Designing a nanobody against a DUF4259 protein

The binder covers an acidic, largely helical surface of a DUF4259 domain-containing protein from Bacillota, where aspartates and glutamates lie among aromatic and aliphatic side chains. Every structure and binding outcome here comes from computation, with nothing measured.

Target: MGTWNAGIFDDDIALDIKAEFDDALAEGMTVKEATKQILESFEDVLEDDEESPIVYLALAALQLEKGEIQKNIKKKALQIIESEQGMERWEEAGAELLVQRKVILNELKRNLVQR

Starting nanobody: QVQLVESGGGLVQAGGSLRLSCAASGRTFSKYTMGWFRQAQGKEREFVATISRHAGRTYYTNSVKGRFTISRDDATNTVYLQMNSLKPEDTAIYYCAAVKSIILPLISRDDAYDYWGQGTQVTVSS

Structure prediction before any mutation:
């Protein structure tokens, strides 16, 4: 089965972020420390408006999974979802994937707004 | 922008090895996901391998897994394809390709890659 879909980690940069985040935690870093390391390691991606959503969405999903969402990460992820920033890459992939992506991002939004 | 030039192709006997190189011109090579595609005469261009820009994750088409290895050296702006245990079916023009980032559902689609080299011929004789 083709396992690549429209999830947060069905992106090459997002998957690299997850790997570095998981490694940082395995080495004993806190979620906050791992997040800081990611923001520094992916600074070049963050400087590109088309790519920066990848970083914030990945970090928001990872922090939610650990139950330690930071306000600044949450705020950025919500802004990205609400403004539909970074959707062009998915639109170009086709209508079915774009619909799936919107469903996934709406679910992330709901999880972020729940405290 | 990036310009890509492949080299290392040639004629080799079945079971042999070749190493392809793709030299990139540009200061931002490290910002690109790099891939190899190939096109046999009379066939459509097909995906061979991709290596991600940041952590060096690799993806391969099934027919080359275990035989081909993609690698990159950001210090020399070069991506490599080590091809071992070559078969006549591997005969093709091999193309280097680049894109800044890629969503994984599109990893094997040639229209997802923005920059292309001119190709290098690999011929595997029986």
């Amino acid at each position: 089965m083709g396992t690549w879909n429209a999830g947060i980690f069905d992106d090459d940069i997002a998957l690299d972020i997850k790997a570095e985040f998981d490694d940082a935690l395995a080495e004993g870093m806190t979620v906050k420390e791992a997040t800081k390391q990611i923001l520094e390691s992916f600074e070049d991606v963050l400087e590109d408006d088309e790519e920066s959503p990848i970083v914030y969405l990945a970090l928001a999903a990872l922090q939610l999974e650990k139950g330690e969402i930071q306000k600044n990460i949450k705020k950025k992820a919500l802004q990205i979802i609400e403004s539909e920033q970074g959707m062009e890459r998915w639109e170009e992939a086709g209508a079915e994937l774009l619909v799936q992506r919107k469903v996934i991002l709406n679910e992330l939004k709901r999880n972020l707004v729940q405290r | 922008q990036v310009q890509l030039v492949e080299s290392g192709g040639g004629l080799v006997q079945a079971g042999g090895s070749l190493r392809l190189s793709c030299a990139a011109s540009g200061r931002t090579f490290s910002k690109y996901t790099m891939g190899w595609f190939r096109q046999a005469q009379g066939k459509e261009r097909e995906f061979v391998a991709t290596i991600s820009r940041h952590a060096g994750r690799t993806y391969y088409t099934n027919s080359v897994k275990g035989r081909f290895t993609i690698s990159r050296d950001d210090a020399t702006n070069t991506v490599y394809l080590q091809m071992n245990s070559l078969k006549p079916e591997d005969t093709a023009i091999y193309y280097c390709a680049a894109v800044k980032s890629i969503i994984l559902p599109l990893i094997s689609r040639d229209d997802a890659y923005d920059y292309w080299g001119q190709g290098t011929q690999v011929t595997v004789s029986s």

Numbering is sequential along each chain, not by an antibody scheme. Replaced residues belong to the binder, and the partners they contact belong to the target.

1. Q: In CDR2, Arg57 touches Leu15 and forms a salt bridge with Asp16. In CDR3, Leu104 packs against Trp4, Asp10, Asp11, Asp12 and Leu15, with a backbone hydrogen bond to Asp10. Which way does predicted binding move with p.Arg57Glu+p.Leu104Ile? A: Downward. Glu57 puts negative charge beside Asp16, and Ile104 loses Trp4. Either could be responsible.

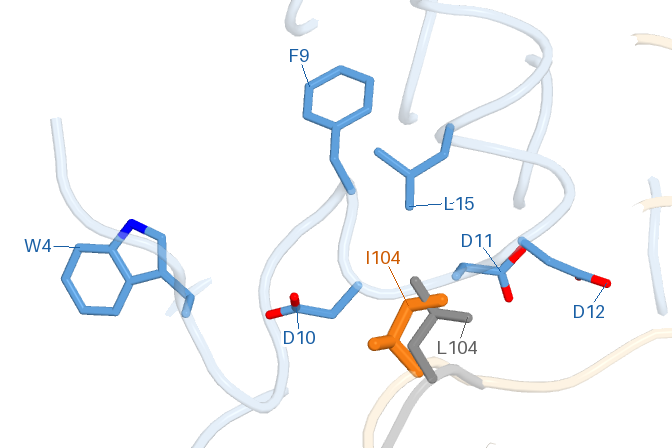
The p.Leu104Ile site with target Trp4, Asp10 and Leu15, showing the old side chain in gray, the new in orange and the target in blue. Each close-up shows one of several predicted models, with close polar atoms joined by dashes; only those that persist from model to model count as bonds in the text.

2. Q: CDR3's Pro105 rests against Trp4, Asn5 and Leu97. How does p.Pro105Thr look for predicted binding? A: Unremarkable, with little change. Threonine keeps only Asn5, suggesting that the ring's other contacts are dispensable.

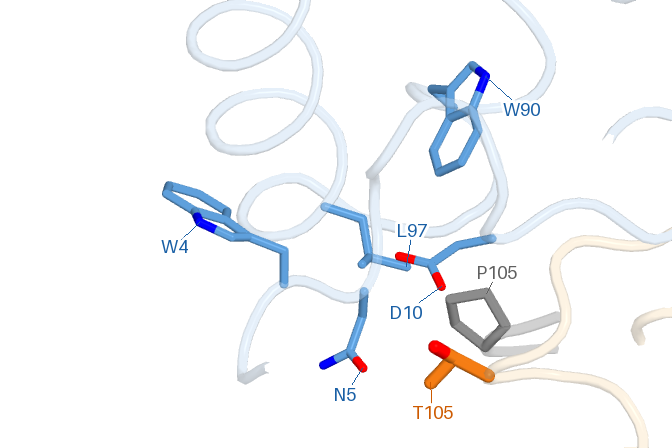
The p.Pro105Thr replacement with target Trp4, Asn5 and Leu97.

3. Q: Leu104 lies between Trp4 and several aspartates. Does p.Leu104Lys hold the target more firmly than the running best in the model? A: No, less firmly. Lysine forms a salt bridge with Asp10 but loses Trp4, Asp11 and Asp12, while binder Lys100 loses its bridge to Asp48. Fit apparently matters more here than complementary charge.

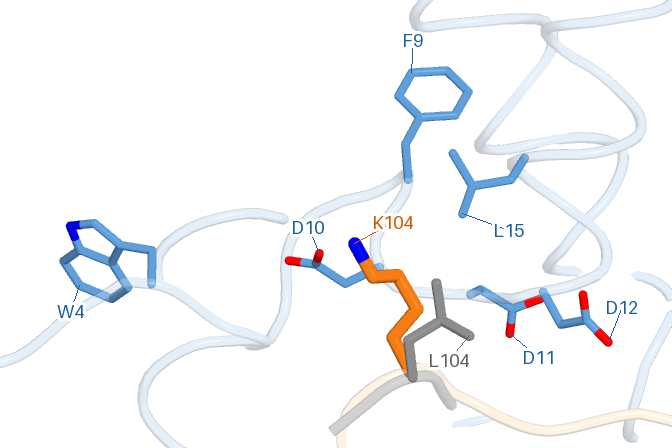
The p.Leu104Lys replacement with target Trp4, Asp10 and Asp12.

4. Q: Ile103 in CDR3 leans on Trp90. Does p.Ile103His retain, exceed or fall short of the running best's predicted binding? A: It falls short. Histidine touches Arg89 and Trp90 and hydrogen-bonds to Asp11 and Trp90, but these bonds may not repay the cost of burying a polar ring.

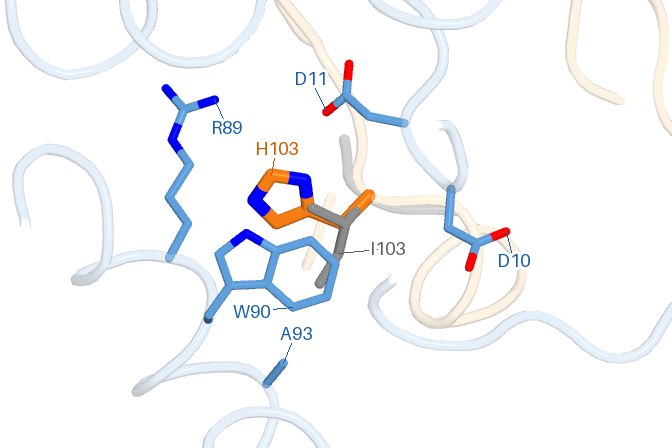
The p.Ile103His replacement with target Asp11, Arg89 and Trp90.

5. Q: CDR2's Arg53 pairs with Glu51, and Leu104 sits against Trp4 and the aspartates. Would you agree that p.Arg53Lys+p.Leu104Asn is a better predicted binder than the running best? A: Disagree; it is far worse. Lys53 keeps the salt bridge and adds Ile13. Asn104 keeps Trp4 and Asp10 but loses Asp11, Asp12 and Leu15, and binder Ile102 stops packing against Asp12. A looser CDR3 is a plausible cause, though the replacements cannot be separated.

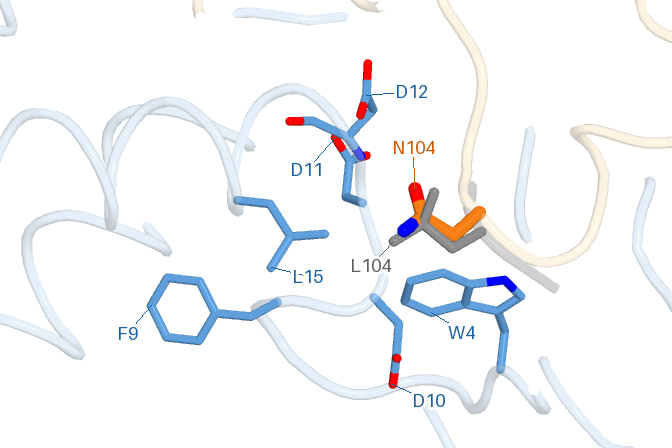
The p.Leu104Asn site with target Trp4, Asp10 and Asp12.

6. Q: Lys100 in CDR3 forms a salt bridge with Asp48. Does predicted binding drop with p.Lys100His? A: No, it holds steady. Histidine only grazes Glu51, and binder Ser101 switches its hydrogen bond from Arg89 to Glu51. The bridge seems expendable, so the starting design remains the running best.

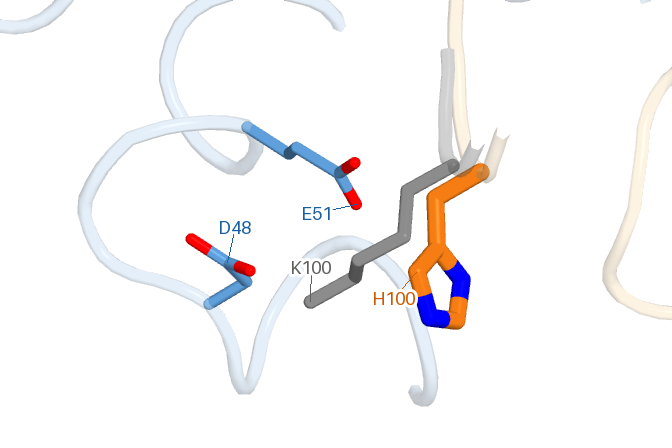
The p.Lys100His replacement with target Asp48 and Glu51.

7. Q: Ile103 and Leu104 contact Trp90 and Trp4, respectively. Where does predicted binding go with p.Ile103Trp+p.Leu104Met? A: Sharply downward. The model cannot place this candidate reliably, so its contacts are unknown. Tryptophan's bulk may crowd the interface, but methionine could also contribute.

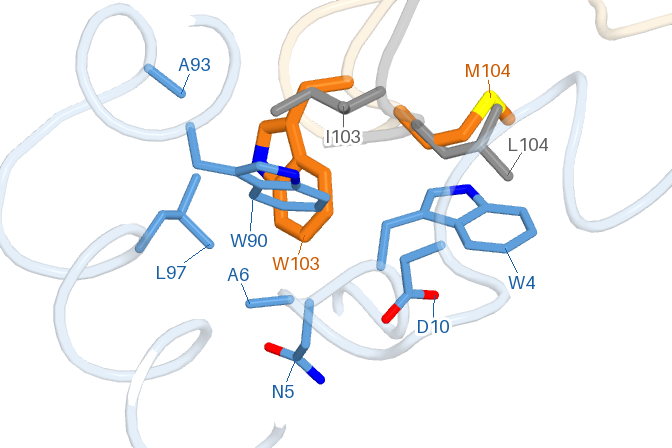
The p.Ile103Trp+p.Leu104Met candidate laid onto the earlier design's pose, with target Trp4, Asp10 and Trp90.

8. Q: In CDR2, His54 touches Asp16 and Phe42, while Arg57 contacts Leu15 and Asp16. What is the predicted outlook for p.His54Tyr+p.Arg57Ile? A: Promising: binding improves, and this becomes the running best. Tyr54 keeps both contacts, reaches Val45, and hydrogen-bonds to Asp44 and, through its backbone, Asp16. Ile57 keeps Leu15 without the salt bridge. Elsewhere, binder Tyr59 meets Trp4, and binder Phe47 and Asn62 meet Met1. Broader nonpolar packing may explain the gain, which belongs to the pair.

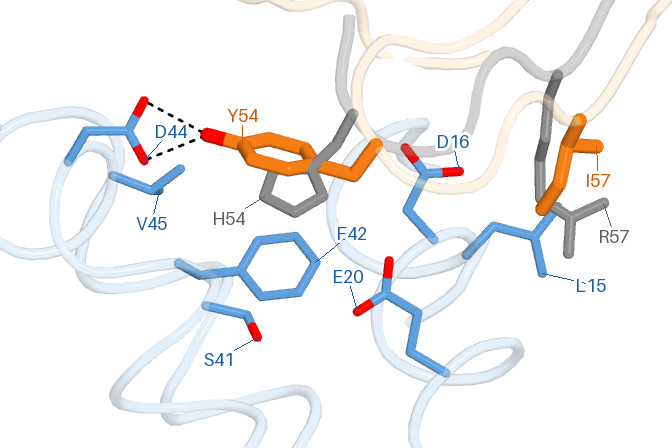
The p.His54Tyr+p.Arg57Ile replacements with target Leu15, Asp16, Phe42, Asp44 and Val45.

9. Q: Leu104 now packs against Trp4 and Asp10 through Asp12. Is p.Leu104Ile alone expected to grip more firmly than the running best? A: No, less firmly. Isoleucine gains Leu15 but loses Trp4, and the new contacts of binder Phe47, Tyr59 and Asn62 disappear. Branching nearer the backbone probably fits this space poorly.

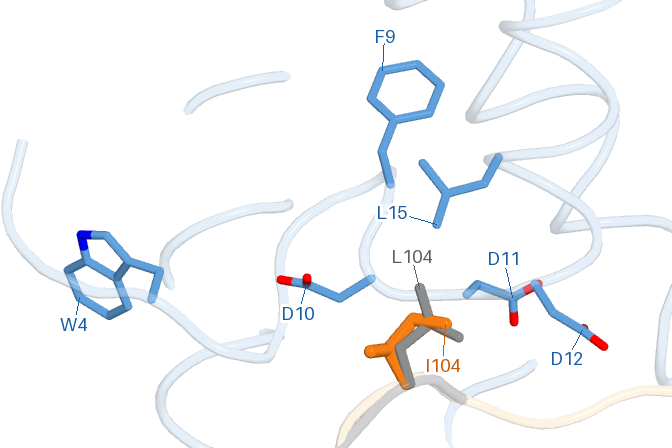
The p.Leu104Ile replacement with target Trp4, Asp10 and Leu15.

10. Q: Tyr54 contacts Asp16, Phe42, Asp44 and Val45. Does p.Tyr54Leu match, beat or trail the running best in predicted binding? A: It matches it, and tyrosine stays. Leucine keeps Phe42 and the backbone bond to Asp16 and adds Glu20, while binder Arg53 gains Ser41 and Phe42. These additions may offset losing Asp44 and Val45.

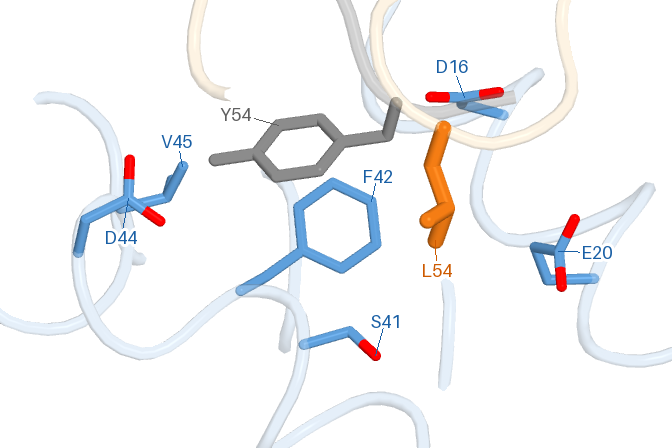
The p.Tyr54Leu replacement with target Asp16, Glu20 and Phe42.

11. Q: CDR1's Thr33 hydrogen-bonds to Asp12, which CDR3's Ile102 also holds through packing and backbone hydrogen bonds. Is it fair to claim that p.Thr33Tyr+p.Ile102Tyr improves predicted binding? A: No; it is much worse, and no trustworthy complex emerges. One or both large rings may disrupt the close arrangement around Asp12.

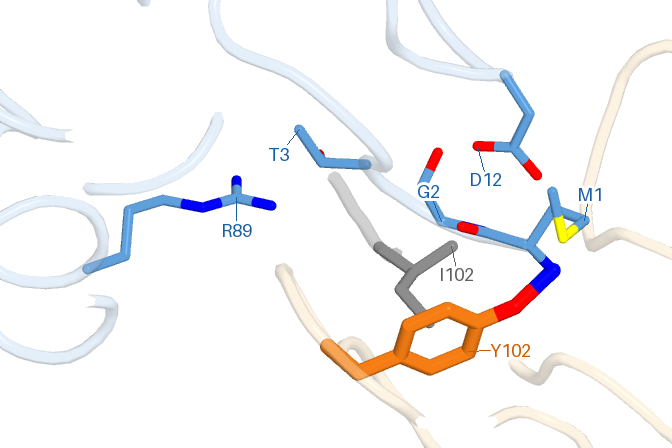
The p.Ile102Tyr site with target Asp12 and Arg89.

12. Q: Tyr54 lies across Phe42 and Val45 and bonds to Asp44. Does computed binding fall with p.Tyr54Ile? A: Yes, steeply. Isoleucine keeps Asp16 and Phe42, but binder Phe47 and Asn62 lose Met1. Leucine also gives up Asp44 and Val45, without penalty, so isoleucine's branching near the backbone is a likelier cause than those losses.

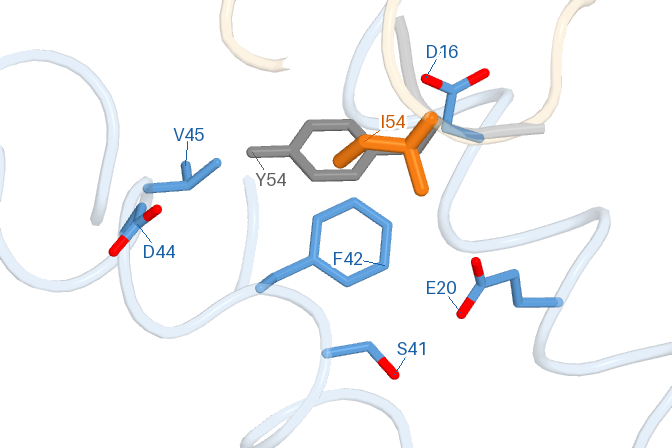
The p.Tyr54Ile replacement with target Asp16, Phe42 and Val45.

13. Q: Asp110 in CDR3 has no lasting contact with the target. In which direction does p.Asp110Glu move predicted binding? A: Upward, making this candidate the running best. Glutamate has no lasting contact either, so the contacts do not explain the gain. An effect on loop shape is possible.

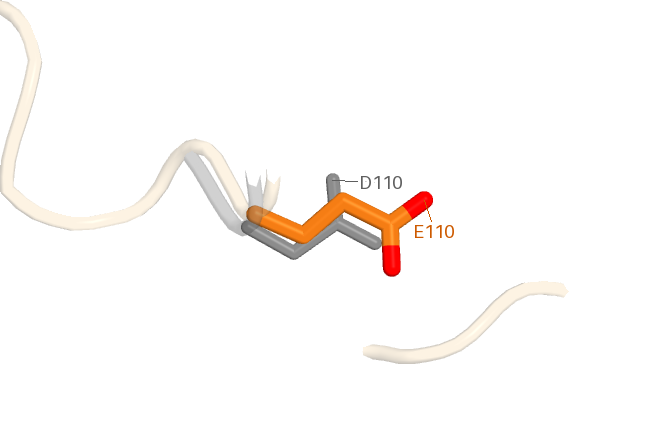
The p.Asp110Glu replacement, with no target residue near enough to draw.

14. Q: Ala112, also in CDR3, makes no persistent target contact. How does modelled binding look with p.Ala112Gly? A: Very poor. Glycine likewise stays clear, while binder Pro105 loses Asn5 and binder Ser101 bonds to Arg89. These small shifts hardly explain the fall; glycine may make the loop too flexible.

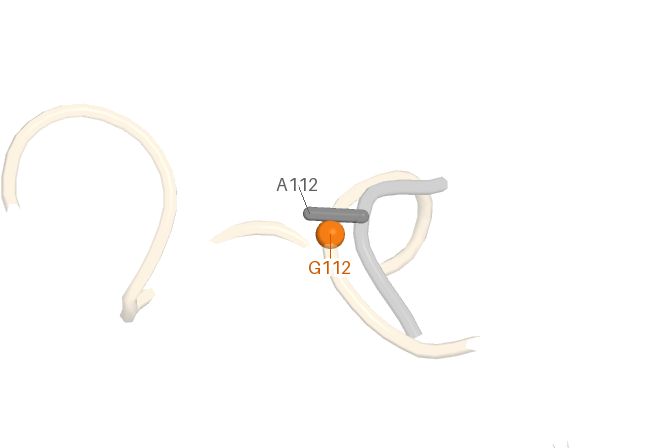
The p.Ala112Gly replacement, with no target residue near enough to draw.

15. Q: With Glu110 in place, Leu104 still touches Trp4 and Asp10 through Asp12. Does p.Leu104Ile now leave the target more firmly bound in the prediction? A: No, less firmly. Isoleucine again trades Trp4 for Leu15, and binder Tyr59 and Pro105 lose Trp4 too. Leucine's shape seems to help seat this part of the interface.

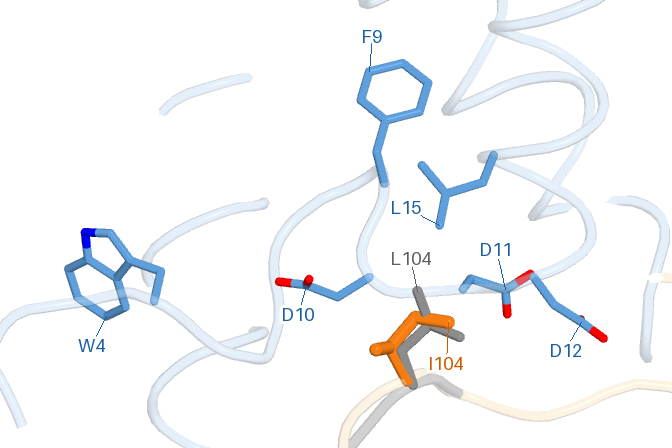
The p.Leu104Ile replacement with target Trp4, Asp12 and Leu15.

The overall best carries p.His54Tyr+p.Arg57Ile+p.Asp110Glu. It has a confidently modelled interface and is predicted to bind far better than the starting design.

Final nanobody: QVQLVESGGGLVQAGGSLRLSCAASGRTFSKYTMGWFRQAQGKEREFVATISRYAGITYYTNSVKGRFTISRDDATNTVYLQMNSLKPEDTAIYYCAAVKSIILPLISREDAYDYWGQGTQVTVSS

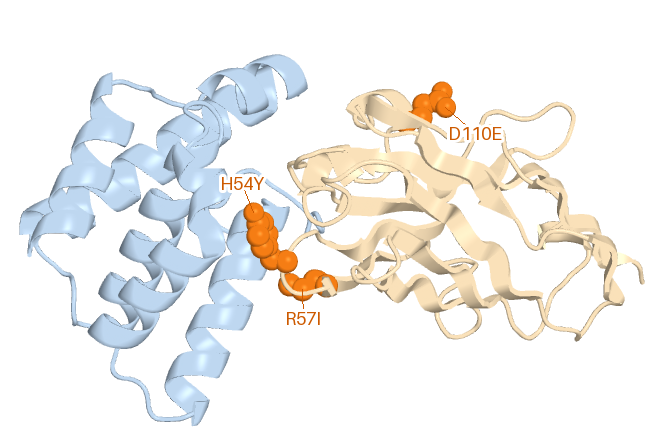
The whole final complex, with the target pale blue, the binder pale orange and side chains that differ from the start as orange spheres.

What does this target want? Despite its acidity, the predictions favor well-fitting nonpolar side chains supported by hydrogen bonds. In CDR3, they favor Ile103 against target Trp90 and Leu104 against target Trp4, with the binder's backbone bonded to target Asp10 and Asp12. Binder Thr33 and Ile102 are best kept around Asp12. In CDR2, they favor tyrosine or leucine at 54 against target Phe42, alongside Ile57 against target Leu15. Away from the interface, they prefer binder Glu110 and Ala112, while binder positions 100 and 105 tolerate histidine and threonine, respectively.

The predictions argue against isoleucine at binder position 54 or 104, histidine at 103, lysine at 104 and glycine at 112. Less certainly, because these come with other replacements, they discourage an acid at 57, asparagine or methionine at 104, and large aromatic rings at 33, 102 or 103.